The target is a four helix bundle protein from Bdellovibrionales, possibly one domain of a larger chain: MARSKHLKIYQDAYHFTRELYRIKLKLPKALKYDLGEQISSSALRMLKGVVVANGSKNKNSSLQVVTLEIEVIWVFLRMLLDLQGISKGEFNLLSERLVEISKQNNNWRSWAKKVDTAVEIV

The starting binder is a nanobody, numbered here sequentially along its chain: QVQLQESGGGLVQAGGSLRLSCAASERILRYMIVGWFRQAPGREREFLAQIDTFDGKTYYAESVKDRTTISRDNAKNTVYLEMNNLNADDTGIYFCAARFVSKGYSASDYQYWGQGTQVTVSS

Computed backbone of the complex, before any changes:
Amino acid sequence: MARSKHLKIYQDAYHFTRELYRIKLKLPKALKYDLGEQISSSALRMLKGVVVANGSKNKNSSLQVVTLEIEVIWVFLRMLLDLQGISKGEFNLLSERLVEISKQNNNWRSWAKKVDTAVEIV
Amino acid sequence: QVQLQESGGGLVQAGGSLRLSCAASERILRYMIVGWFRQAPGREREFLAQIDTFDGKTYYAESVKDRTTISRDNAKNTVYLEMNNLNADDTGIYFCAARFVSKGYSASDYQYWGQGTQVTVSS
């Protein structure tokens, strides 16, 4: 069984989550314990979804969780930017990382879907 | 990388209309600003319109706002550009591009670009 820390998507999700926690520590109190807590919880669920998908034969449900958490993180990032809880620079950095994670998750889902489709046809 | 693909270009009669599509391979497009640009022969790339796919807000270049509509279909992960009353000055390569909301409005602020689609307006 392959260890998750060898996967690029795991490394990217781990680094993204770490950067989120560094930003959370600097958030104003009004945002730290609400939006900050929610976005970091979503990032941890995203990371868990990657770990579970790596250890699973049927990856669809775990990778769908990753997809859903990425979308939730996007909403919270936009809210933090709009409320001036993070800078434009911080938003840009996190957004670029999240795009890379989303691309890898979509590629992984497409691969898993093709494998399932090929089995059904035969 | 986010991959953008334009379609709908080709030969159009003067006075006619165009409808271009910009499709993305990634659902992330729903959280970006998508813009349309064009480049006429021998000229610099010109901004036409943009849409914030998150909230639907649009912005148009003054030179084309009277005859141009940008829209989105988030379910299809696609942004559309419609332009009416075409003339020879509308001939060029049309590009879609995407940027984050925190970036500026110039072409250099757009991070992801399609390969472009040729539109040729004949009389």

The site is a helical face of the target, with W74, F91 and V99 offering nonpolar surface among charged side chains such as E71, R78, K88 and E96. The binder's CDR1 lies against E71, W74 and N106, its CDR2 gathers around R78, and its CDR3 reaches from W74 across to the stretch from K88 to V99. All the structures and changes in binding described here are computed, and none is measured. Each trial is made on the best design so far, the template, and compared with it.

The first trial changes F to N at position 100, in CDR3, where the phenyl ring rests against the target's W74, S95, E96 and V99. This is predicted to weaken binding. The variant has no reliable pose, but a small amide probably cannot cover the surface that the ring does.

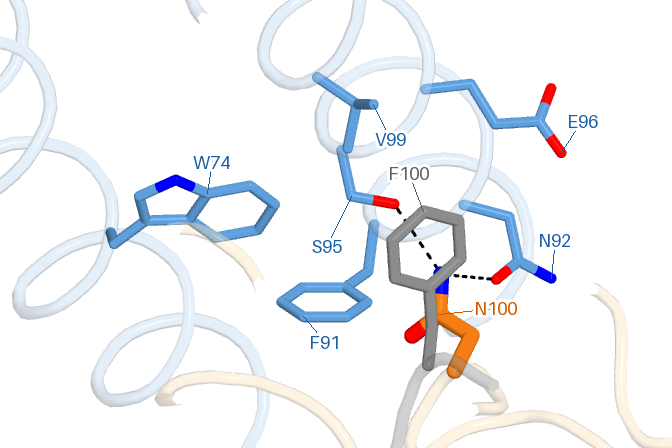
F to N at binder position 100, with the old side chain gray, the new one orange, and the target's W74, F91, N92, S95, E96 and V99 blue. Each close-up shows one of several predicted models, with close polar atoms joined by dashes; the text follows the consensus of the predictions, so the two can differ.

Trial 2 changes S to N at position 102, where the CDR3 serine touches the target's K88 and hydrogen bonds to its N92. Predicted binding is essentially unchanged, so the template stays. The asparagine makes a backbone hydrogen bond with K88, while the binder's Q1 gains one with the target's E100 and its F100 reaches the target's F91. The gains and losses seem to cancel.

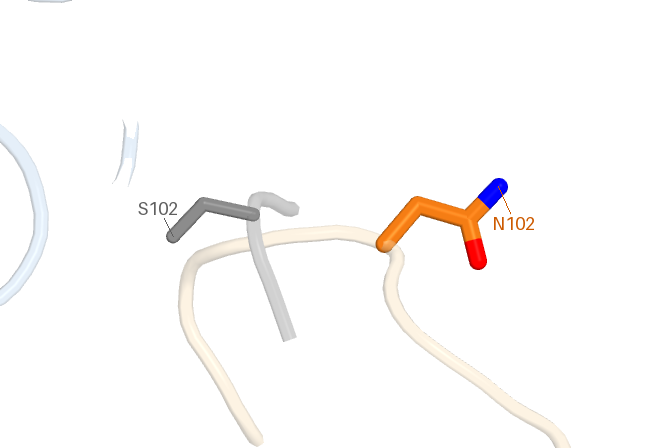
S to N at position 102, with the old binder laid onto the new pose and no target residue near enough to draw.

Trial 3 changes R to P at position 30, a CDR1 residue with no lasting contact to the target. The variant comes out far behind in the prediction and cannot be placed with confidence. Lost contacts do not explain this. Proline restricts the backbone and lacks an amide hydrogen, so it may distort the loop that presents the neighboring residues.

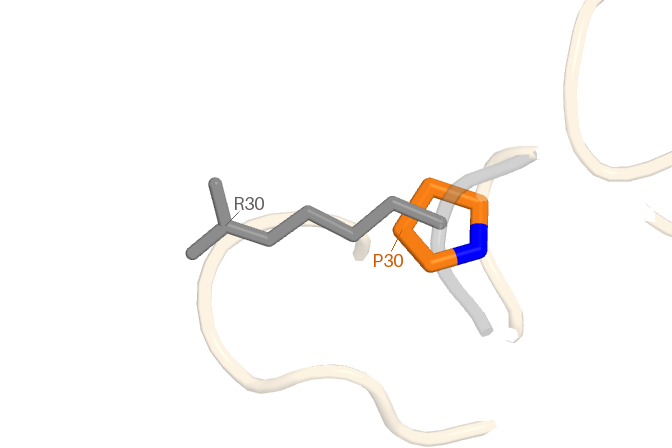
R to P at position 30, with no target residue near enough to draw.

Trial 4 combines I to T at position 28, R to P at position 30 and Q to A at position 111. The isoleucine lies against the target's W74, the arginine has no steady partner, and the glutamine hydrogen bonds to the target's E96. The set is predicted to destabilize the complex greatly, and again no dependable pose emerges. The proline alone has a similar effect, so we learn little about the other two changes.

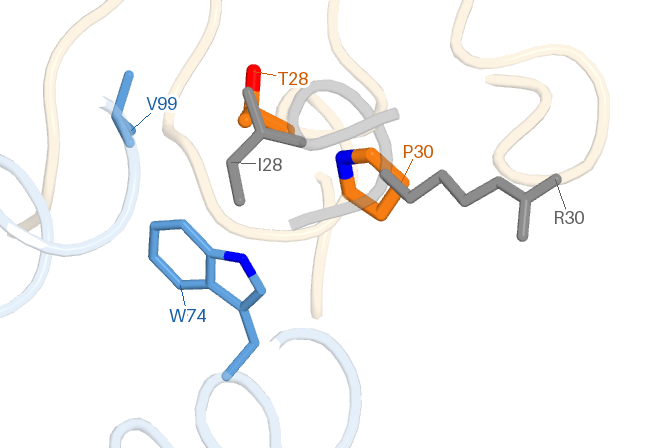
I to T at position 28 and R to P at position 30, with the target's W74 and V99.

In trial 5 the change is F to W at position 54, whose ring in CDR2 leans on the target's R78. The design comes out behind in the prediction. The indole touches the target's V75 as well as R78, and the binder's Y31 gains a hydrogen bond to the target's E71, so the contacts offer no explanation for the loss.

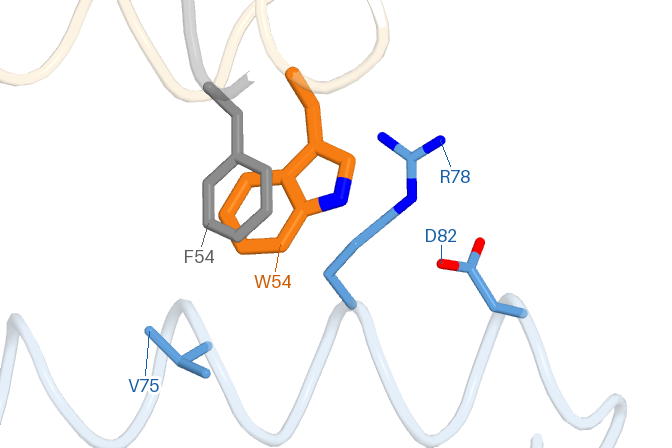
F to W at position 54, with the target's V75, R78 and D82.

Trial 6 pairs F to N at position 100 with S to N at position 102, replacing the ring on the target's W74 and V99 and the serine beside its K88 and N92. Binding is predicted to weaken sharply, with the pose left uncertain. The pair does worse than either change alone, perhaps because the asparagine at 102 is tolerated only while position 100 holds the loop in place.

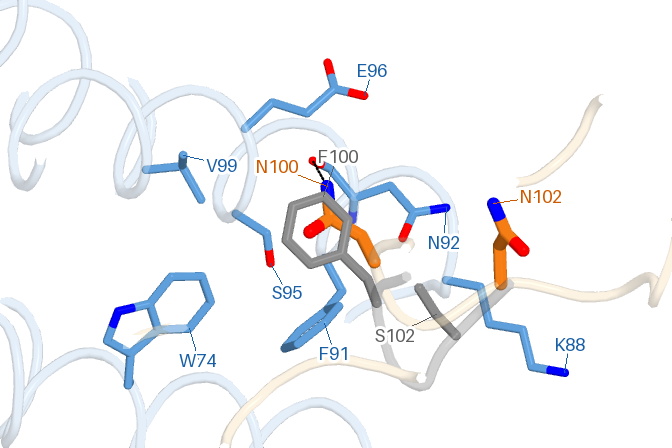
F to N at position 100 and S to N at position 102, with the target's W74, K88, F91, N92, S95, E96 and V99.

Trial 7 takes I to T at position 28, which touches the target's W74, together with S to N at position 102, next to its K88 and N92. The pair is predicted to stabilize the complex and becomes the template. The threonine contacts both W74 and V99 of the target, and the contacts seen in trial 2 with its K88 and F91 return, although the binder's E26 loses its hydrogen bond to the target's N106. Since the asparagine alone is neutral, the threonine is the likely source of the gain, by itself or in combination. Its shorter branched side chain may let CDR1 settle more closely.

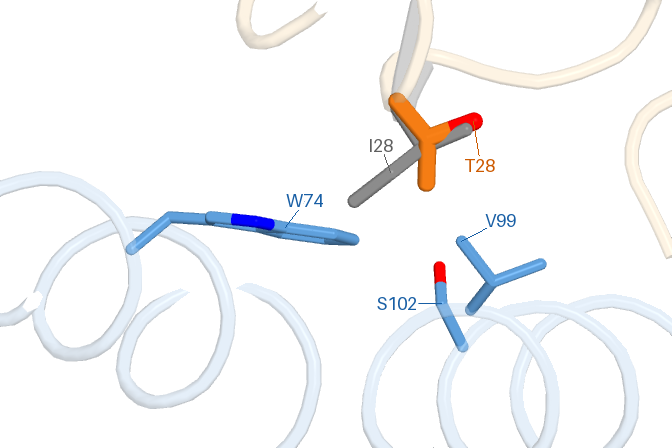
I to T at position 28, with the target's W74, V99 and S102.

Trial 8 changes Y to F at position 31, F to Y at position 54 and D to L at position 55. The tyrosine sits on the target's E71 and W74, the phenylalanine on its R78, and the aspartate forms a salt bridge with that same arginine. The prediction puts this design far behind. Both new rings keep their partners and the binder's E26 regains the target's N106, but the leucine only grazes R78. The lost charge pair is the natural suspect, though it is not tested separately.

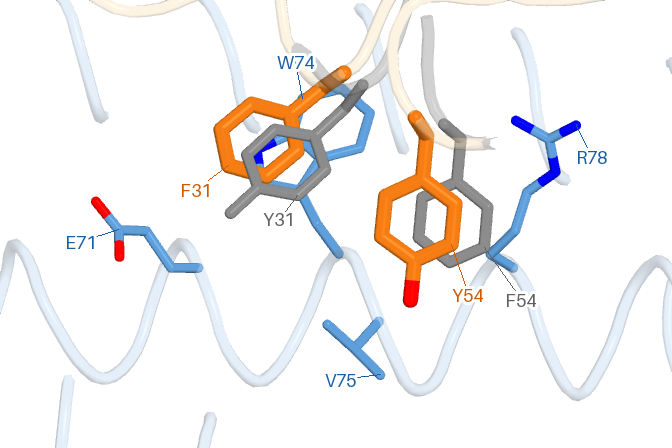
Y to F at position 31 and F to Y at position 54, with the target's E71, W74, V75 and R78.

Trial 9 changes T to L at position 28, where the threonine meets the target's W74 and V99. A large weakening of binding is predicted, with no trustworthy pose. Isoleucine is accommodated here and is just as large, so shape probably matters: isoleucine and threonine branch at the beta carbon, whereas leucine carries its bulk farther out.

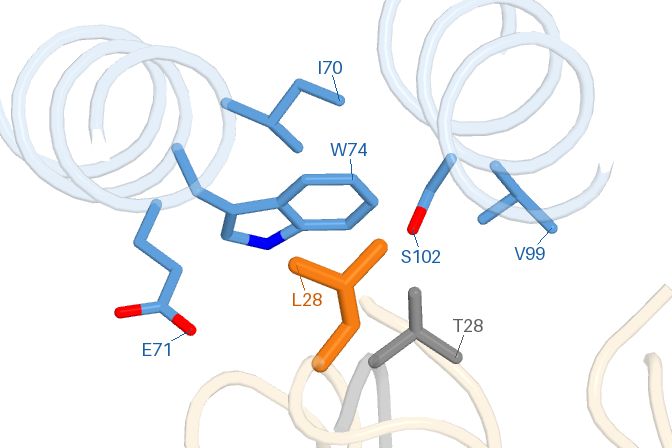
T to L at position 28, with the target's I70, E71, W74, V99 and S102.

Trial 10 changes F to R at position 54, V to A at position 101 and Y to P at position 112. The phenylalanine contacts the target's R78, the valine its K88 and F91, and the tyrosine just brushes its E96 and V99. Together they are predicted to destabilize the complex severely, and the binder's placement is unclear. Charge repulsion from R78, lost packing and a constrained CDR3 backbone are all plausible causes that cannot be separated here.

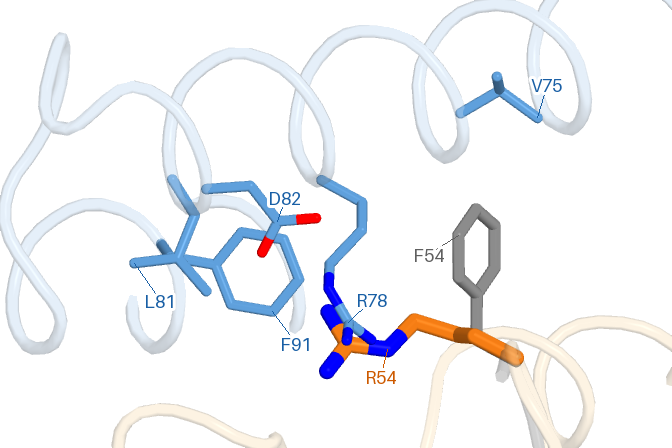
F to R at position 54, with the variant laid onto the earlier pose beside the target's V75, R78, L81, D82 and F91.

Trial 11 revisits F to W at position 54, the ring on the target's R78, now on the template carrying T28 and N102. The prediction is about level, and the change is not kept. The indole again adds contact with the target's V75. Its effect seems to depend on the rest of the binder, but in neither setting does the larger ring help.

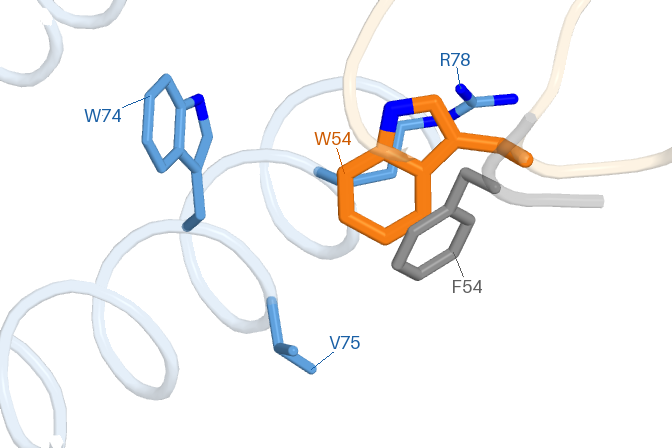
F to W at position 54, with the target's W74, V75 and R78.

Trial 12 changes Y to K at position 112, a CDR3 residue in only glancing contact with the target's E96 and V99. This variant falls behind in the prediction. The lysine forms a salt bridge with E96, but the binder's Q111 loses its hydrogen bond to that glutamate. An exposed charge pair may be worth too little to repay the lost bond and the missing ring.

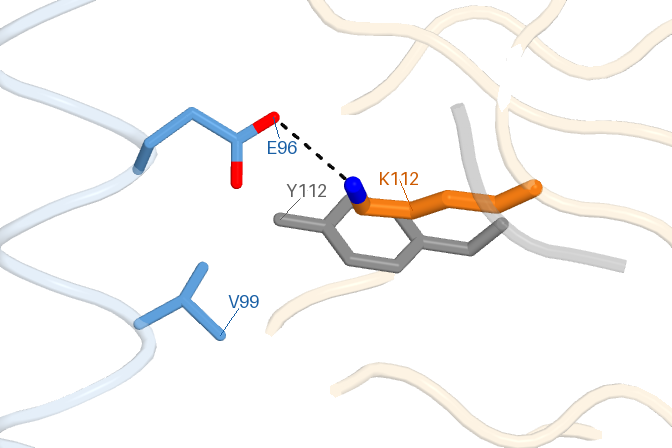
Y to K at position 112, with the target's E96 and V99.

Trial 13 brings together T to G at position 28, Y to F at position 31 and V to P at position 101. The old residues touch, respectively, the target's W74 and V99, its E71 and W74, and its K88 and F91. Predicted binding is much weaker, and no convincing pose is found. Glycine removes a side chain and loosens CDR1, while proline constrains CDR3, but no single change can be blamed.

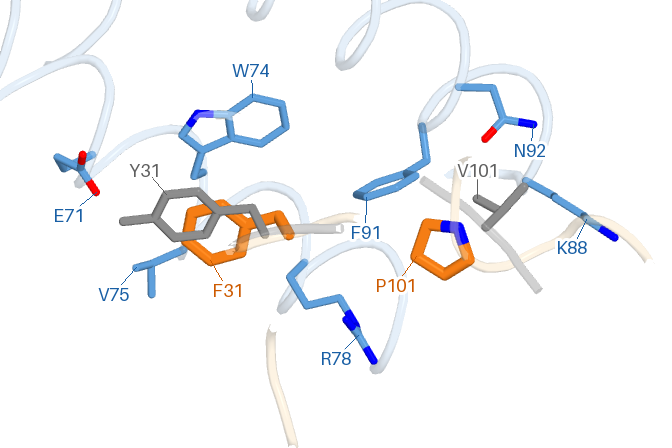
V to P at position 101 and Y to F at position 31, with the target's E71, W74, V75, R78, K88, F91 and N92.

Trial 14 changes E to L at position 26, where the CDR1 glutamate lies along the target's K103 without forming a salt bridge. The change is predicted to strengthen binding and is carried forward. Leucine touches the same lysine, so the gain involves no new partner. It probably suits the lysine's hydrocarbon stem better and avoids partly burying an unpaired charge.

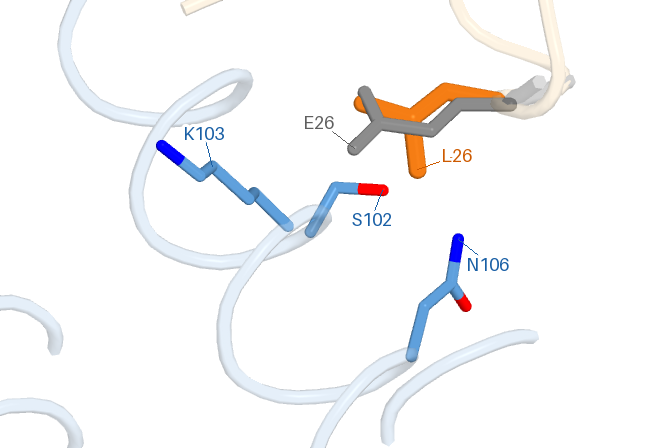
E to L at position 26, with the target's S102, K103 and N106.

Trial 15 changes T to S at position 53, R to Q at position 99 and F to H at position 100. The first two have no steady target contact, while the phenylalanine spans the target's W74, F91, S95, E96 and V99. The design comes out ahead in the prediction and becomes the template. The new serine and glutamine also stay clear of the target, and the histidine has a smaller footprint, on its N92 and S95, so the contacts do not account for the gain. Histidine keeps the aromatic ring that asparagine lacks and may suit these polar neighbors, but the other two changes could matter through loop shape or charge.

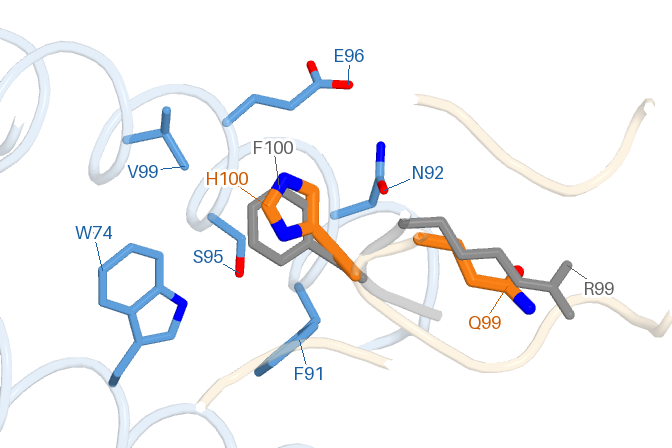
F to H at position 100 and R to Q at position 99, with the target's W74, F91, N92, S95, E96 and V99.

Trial 16 changes R to Y at position 27, F to L at position 54 and K to Y at position 103. The arginine forms a salt bridge with the target's E71, the phenylalanine covers its V75 and R78, and the lysine scarcely reaches its N92. The combination is predicted to destabilize the complex and is set aside. The binder's Y27 lies on the target's V99, its L54 keeps only R78, and its Y103 rests on K88 and hydrogen bonds to that residue's backbone. New backbone hydrogen bonds link the binder's Q1 and L26 to the target's K103 and N106, but its V2 leaves V99 and its Y31 leaves E71. This suggests a shifted pose whose new contacts do not repay the loss of the hold on E71.

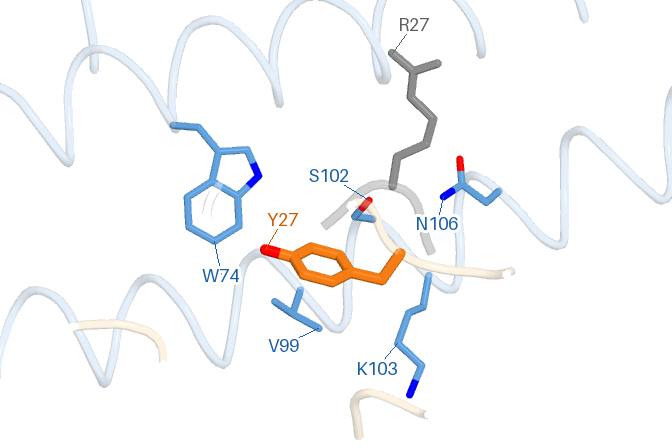
R to Y at position 27, with the old binder laid onto the new pose beside the target's W74, V99, S102, K103 and N106.

The best design is the one from trial 15, carrying L26, T28, S53, Q99, H100 and N102. It comes out far ahead of the start in the prediction, with an interface modelled at moderate confidence.

Its sequence is: QVQLQESGGGLVQAGGSLRLSCAASLRTLRYMIVGWFRQAPGREREFLAQIDSFDGKTYYAESVKDRTTISRDNAKNTVYLEMNNLNADDTGIYFCAAQHVNKGYSASDYQYWGQGTQVTVSS

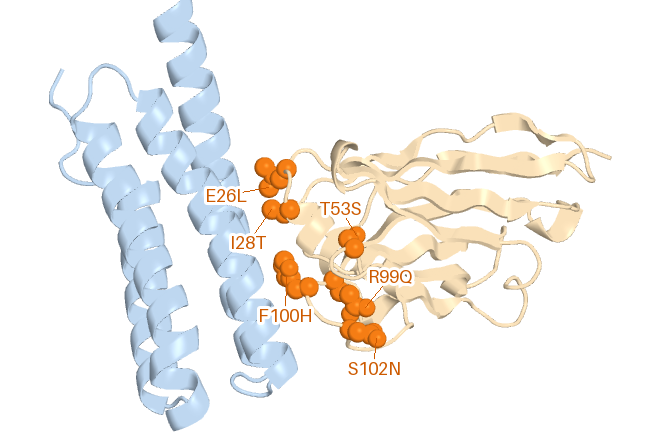
The whole final complex, with the target pale blue, the binder pale orange and the side chains that differ from the start as orange spheres.

For this target, the predictions favor a CDR1 with leucine at 26 along the target's K103, a small beta-branched residue at 28 against its W74 and V99, and tyrosine at 31 on its E71 and W74. The best design also keeps its charge pairs, with the binder's R27 on the target's E71 and the binder's D52 and D55 on the target's R78, though none is tested alone. Phenylalanine is enough at 54 to cover the target's V75 and R78. In CDR3, the favored arrangement has an aromatic ring at 100 near the target's S95, valine at 101 and asparagine at 102 against its K88, and glutamine at 111 hydrogen bonded to its N92 and E96.

The predictions argue against proline at binder position 30, leucine at 28, asparagine at 100 and lysine at 112, and more tentatively against removing the charges at 27 and 55. They favor side chains that fit and preserve the loop shapes, since extra contacts alone do not reliably improve predicted binding.